# Side-chain substitutions in a minibinder against an ArsR family regulator

The site on this target, an ArsR family transcriptional regulator from Alphaproteobacteria, poses a mixed chemical problem. Its helices and loops place nonpolar side chains beside charges and exposed backbone, so a binder must cover greasy surface without stranding polar groups away from water. All structures and binding outcomes here are computed predictions, not measurements.

Target sequence: MDKLTRLPEINRVLDLDKIVHEPARLVILAILHSVEAADFSYLMVQTGLTQGNLSTHLTKLEAAGLVDITKDFKGKRPRTELRITETGRGSLKAHGKALNSLFRMLEII

Starting binder, 63 residues: MLTEREQKAKEDFKKYENYLKEQGYSEEFREIAMSVAILAFASFGKTEDYIDENGKMDPSKLQ

Modelled complex:
Amino acid sequence: MDKLTRLPEINRVLDLDKIVHEPARLVILAILHSVEAADFSYLMVQTGLTQGNLSTHLTKLEAAGLVDITKDFKGKRPRTELRITETGRGSLKAHGKALNSLFRMLEII
Amino acid sequence: MLTEREQKAKEDFKKYENYLKEQGYSEEFREIAMSVAILAFASFGKTEDYIDENGKMDPSKLQ
Repeated sequence: MDKLTRLPEINRVLDLDKIVHEPARLVILAILHSVEAADFSYLMVQTGLTQGNLSTHLTKLEAAGLVDITKDFKGKRPRTELRITETGRGSLKAHGKALNSLFRMLEII
Repeated sequence: MLTEREQKAKEDFKKYENYLKEQGYSEEFREIAMSVAILAFASFGKTEDYIDENGKMDPSKLQ
């Protein structure tokens, strides 16, 4: 490889999806990856985010195709269900690998 | 050489990783969770703002 070529660890971080590269959105994706589906109230409790902040993040994640928002009914009770998409899982895994590799290279972890 | 802030972060990341292992999380999930803690450090500069003395992360501190 040409010695002028950028280190792979740096390239992987630079290529990360900007929408995922935000701490609150990353936490939301990580929770949805872990539980596979959640309603809005569950995410508020688990993240501690305000209703407005959480709603804004979910809208950005949905617009980017990383989560699906489904309005559903159990009996007569409306429920908003949030699920991570396959694209969201892929972006989350890429983010995890890239940042851990960089920080191991820097010997911070 | 790590700065004092980076050395503190290294200690807190180790506590966080140990906490996650104690909770029984998979290696895949722990890698994802560590990336959250790492990004927060890059954004806010101090792990003690969101990782407590027991290694538990407070997601509400990430906005």

The binder meets the target through helix 1, helix 2 and a C-terminal loop. Each round makes one substitution in the binder that is the running best, initially the starting design.

## Helix 1 and the middle of helix 2

In round 1, if E6K is made, predicted binding is far poorer. In helix 1, binder E6 rests against target I108, whereas the lysine variant yields no reliable model of the complex. The charge reversal may be responsible, though that contact alone does not explain the loss. E6 stays.

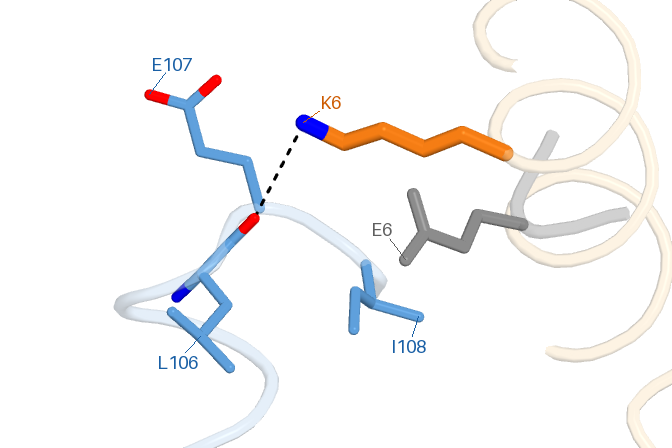
E6K beside target L106, E107 and I108, with the old side chain in gray, the new one in orange and target residues in blue. These views use one predicted model apiece and draw its polar contacts as dashes; a bond that most other predictions lack is treated as absent in the text.

In round 2, V36A likely disfavors complex formation. Binder V36, in helix 2, lies against target L26 and V27, and the alanine variant cannot be placed with confidence. Alanine presumably leaves this nonpolar patch underfilled, and V36 is retained.

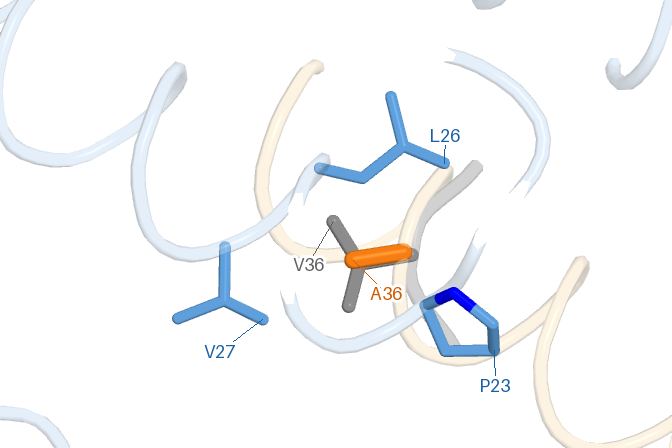
V36A with target P23, L26 and V27.

Round 3 flags S35D for a possible large affinity loss. Binder S35 sits against target G96 and L99, and no dependable binding mode emerges with aspartate. Glycine lets helices approach closely, probably leaving little room or water for a carboxylate. S35 stays.

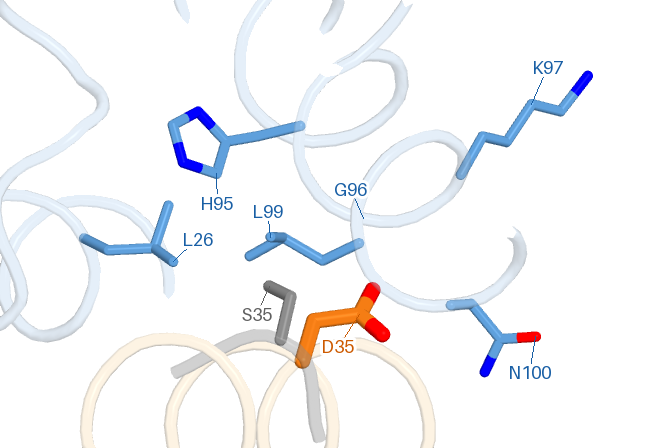
S35D near target H95, G96, L99 and N100.

In round 4, if M34N is made, binding is expected to be comparable. Binder M34 only grazes target N100 and I109, and asparagine keeps a marginal contact with N100. The position appears peripheral, and the running best keeps methionine.

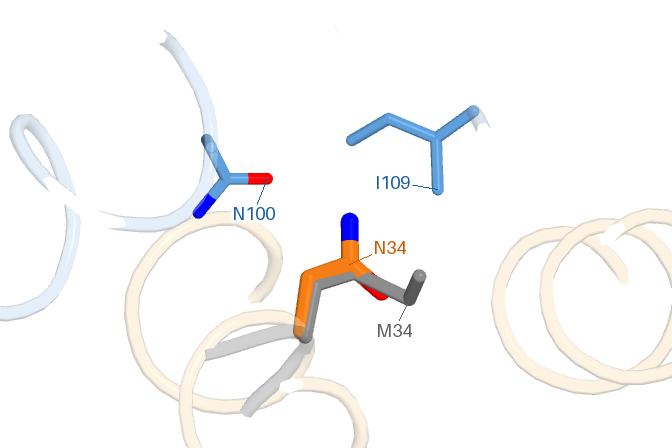
M34N with target N100 and I109.

In round 5, I38H is predicted to strongly disfavor complex formation. Binder I38 fits against target L99, N100 and F103, while the histidine variant has no trustworthy pose. A flat, polar ring plausibly suits this largely hydrophobic surface poorly. I38 is retained.

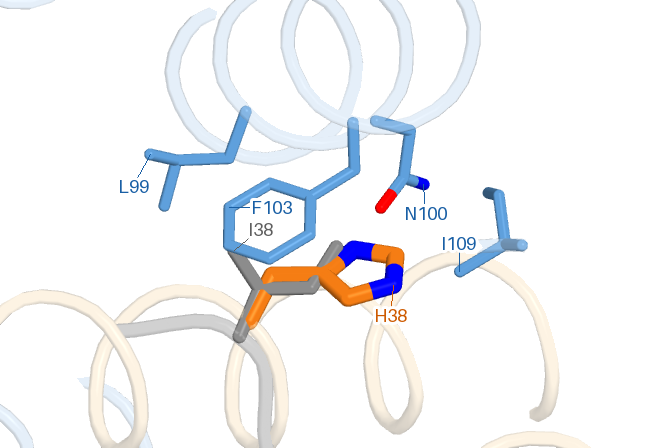
I38H among target L99, N100, F103 and I109.

## The C-terminal part of helix 2

Round 6 flags S43K for a possible affinity gain. Binder S43 hardly reaches target P23, but lysine lies along that proline and forms a salt bridge with target E22. Its hydrocarbon stem and charged tip seem to match these neighbors. Elsewhere, binder L39 gains contact with target L99, and binder F29 loses target S34. S43K enters the running best.

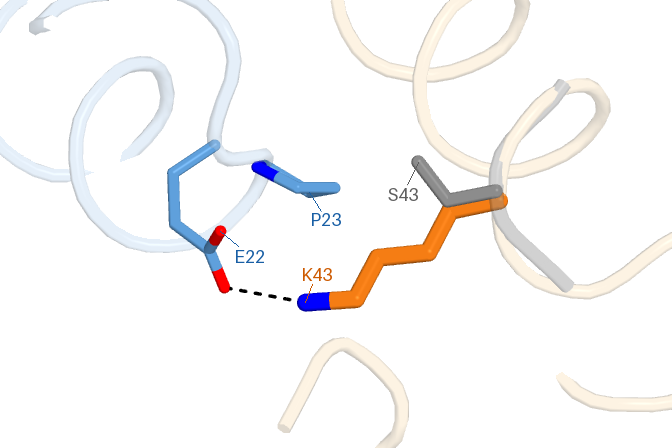
S43K with target E22 and P23.

In round 7, if I38V is made, predicted binding is far poorer. The contacts of isoleucine with target L99, N100 and F103 give way to an uncertain pose. Valine is also nonpolar and branched, only one carbon smaller, so this result and I38H suggest that precise fit matters here. I38 stays.

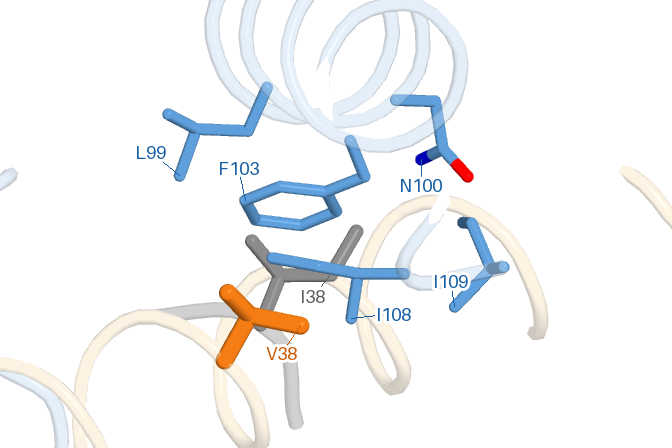
I38V near target L99, N100 and F103.

In round 8, K43I likely disfavors complex formation. Isoleucine still touches target P23 but cannot pair with target E22, and binder L39 loses target L99. Since serine and isoleucine both rank below lysine, the salt bridge is its probable advantage. K43 is retained.

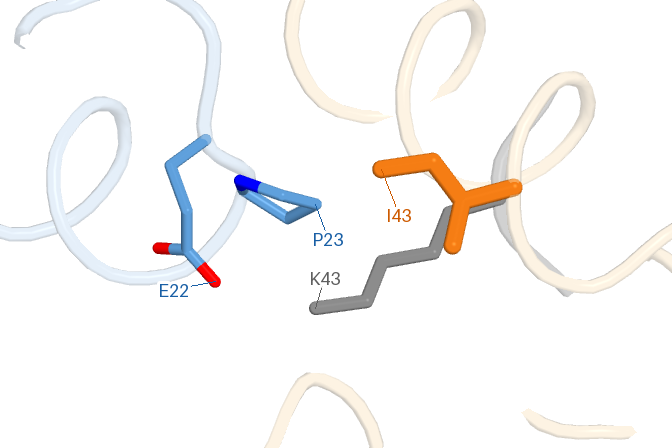
K43I beside target E22 and P23.

Round 9 flags F41D for a possible large affinity loss. Binder F41 meets target F103, whereas aspartate holds no lasting target contact. Binder F13 also loses F103, and binder E6 loses target I108. A new salt bridge between binder E17 and target R104 apparently cannot make up for the disrupted aromatic cluster. F41 stays.

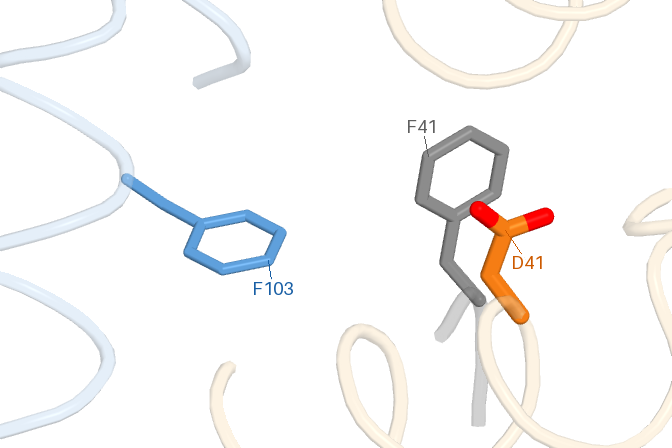
F41D with target F103.

## The nonpolar patch around target V27

In round 10, if L62F is made, binding is expected to be far better. In the binder loop, L62 reaches only target P23, while phenylalanine spans P23, A24 and V27. Binder P59 also gains target V27, and binder Q63 gains a hydrogen bond to the target G48 backbone, although binder L39 loses target H95. The broad ring seems to seat the loop more fully. L62F is carried forward.

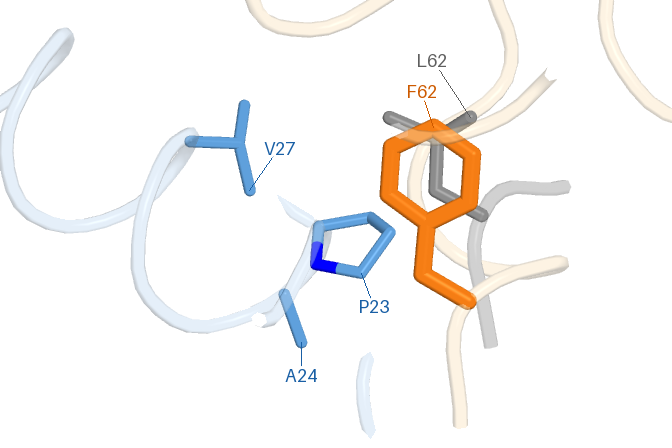
L62F with target P23, A24 and V27.

In round 11, A33M likely favors complex formation. Binder A33, in helix 2, has no persistent target contact, and methionine just brushes target V27 and A30. It may cover the edge of the patch, but such light contacts do not fully explain the gain. A33M joins the running best.

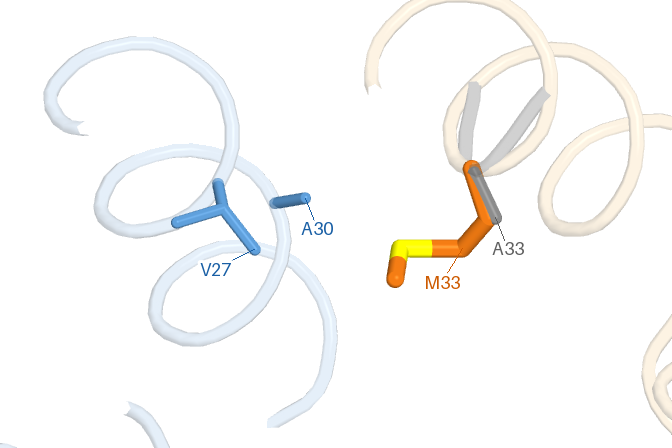
A33M beside target V27 and A30.

## Helix 2 opposite target H95 and L99

Round 12 flags L39H for a possible large affinity loss. Binder L39 nestles among target H21, E22, P23, L26 and L99. Histidine keeps most of these neighbors, reaches target L14 and hydrogen-bonds to target H95 and the H21 backbone. However, binder E31 loses its packing against target G96 and N100, and binder S35 loses target L99. The ring may shift the helix at a cost that the hydrogen bonds do not repay. L39 stays.

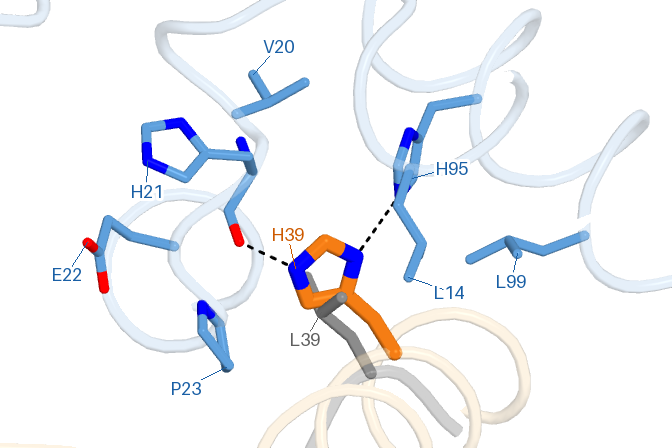
L39H among target L14, H21, P23, H95 and L99.

In round 13, if S35A is made, predicted binding is comparable. Alanine touches target G96 and L99 just as serine does. Taken with S35D, this suggests that being small and uncharged matters more than carrying a hydroxyl. The running best keeps serine.

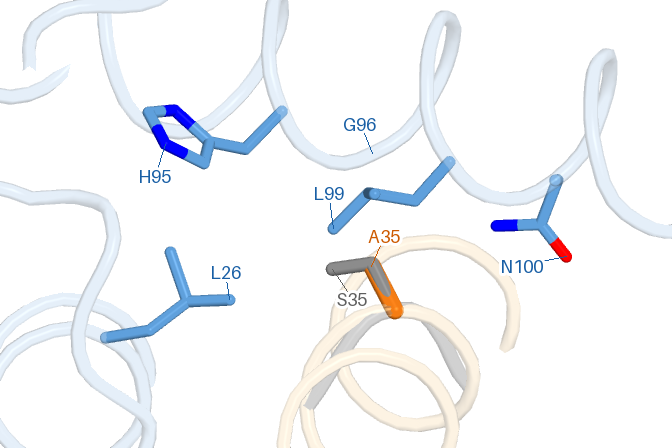
S35A near target H95, G96 and L99.

## The flanks and center of the interface

In round 14, F62L likely disfavors complex formation. Restored to the loop, now with binder M33 present, leucine touches target P23 and V27 but misses A24. Binder P59 loses target V27, and binder L39 loses target L99. This supports the inference that the larger ring covers the patch better, and F62 is retained.

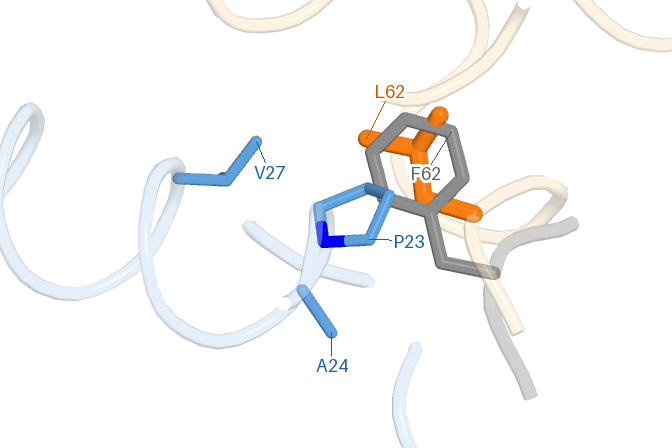
F62L with target P23, A24 and V27.

Round 15 flags K10R as probably neutral for predicted affinity. At this helix 1 position, both lysine and arginine hydrogen-bond to the target E107 backbone and lean on target I108. Either long, basic side chain appears to serve, and K10 stays.

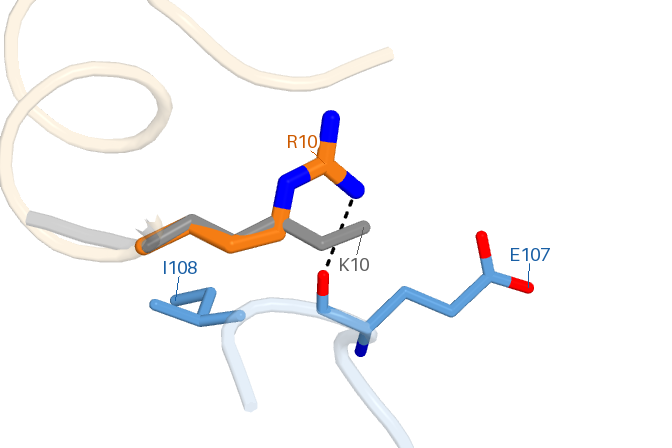
K10R beside target E107 and I108.

In round 16, if L39Y is made, binding is expected to be far poorer. Tyrosine retains target P23, L26 and L99 but trades H21 and E22 for V13 and H95. Binder E31 loses target G96 and N100, including the backbone hydrogen bond. Histidine disturbs the same region, suggesting that rings here unsettle helix 2. L39 is retained.

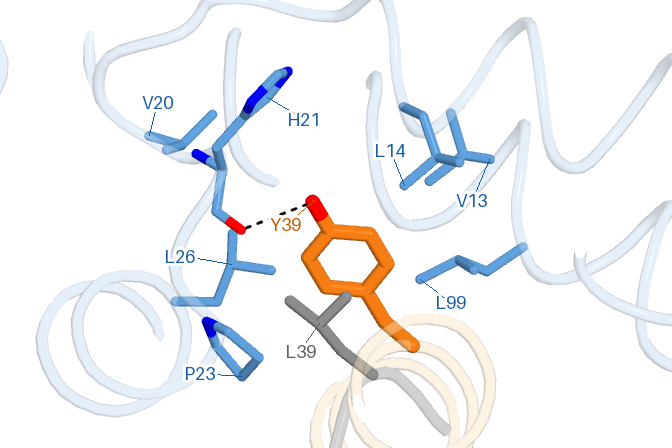
L39Y among target V13, H21, P23, L26 and L99.

In round 17, Q63L likely disfavors complex formation. Binder Q63, the terminal residue, rests on target L49 and hydrogen-bonds to the backbone of target G48 and T50 and to the T50 side chain. Leucine turns instead to target P23, A24, V27 and T47, while binder A40 loses P23. The new nonpolar contacts seemingly do not replace the hydrogen bonds, and Q63 stays.

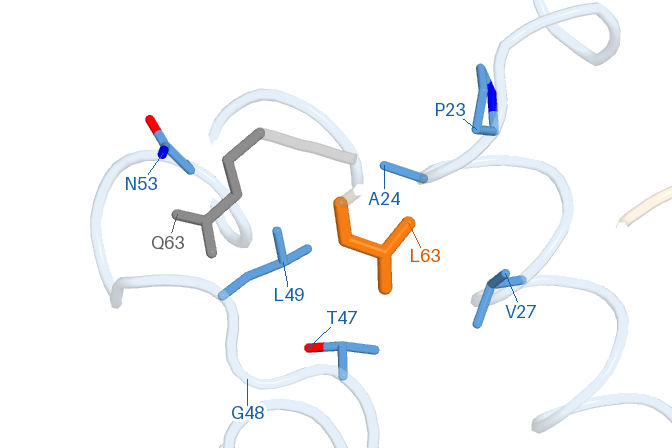
Q63L near target P23, A24, V27, T47, G48 and L49.

## What the target wants from a binder

The overall best design carries S43K, L62F and A33M. Its interface is modelled with confidence, and it is predicted to bind far better than the starting design.

Final binder: MLTEREQKAKEDFKKYENYLKEQGYSEEFREIMMSVAILAFAKFGKTEDYIDENGKMDPSKFQ

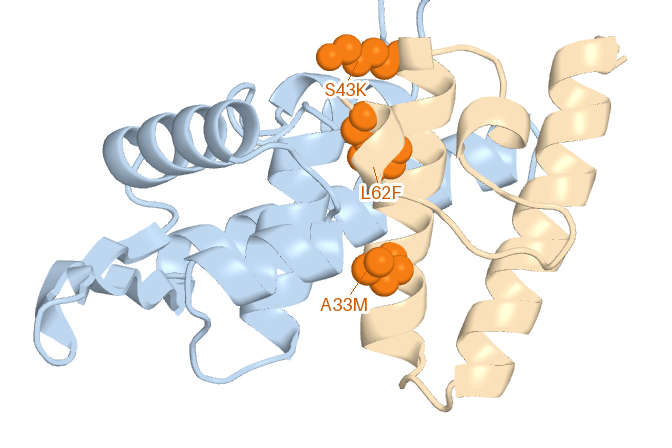
The whole final complex, with the target in pale blue, the binder in pale orange and side chains that differ from the start as orange spheres.

The predictions favor a closely fitted hydrophobic face on binder helix 2: V36 against target L26 and V27, I38 against target L99 and F103, L39 between target P23 and L99, and F41 against target F103. They disfavor trimming binder V36 or I38, histidine at 38, histidine or tyrosine at 39, and aspartate at 35 or 41. Binder position 35 accepts small, neutral serine or alanine.

Around that face, the predictions favor binder K43 paired with target E22, the aromatic binder F62 across target P23, A24 and V27, and methionine over alanine at binder position 33. They also prefer a hydrogen-bonding glutamine to leucine at binder position 63, and glutamate to lysine at 6. Binder position 10 tolerates lysine or arginine, and 34 methionine or asparagine.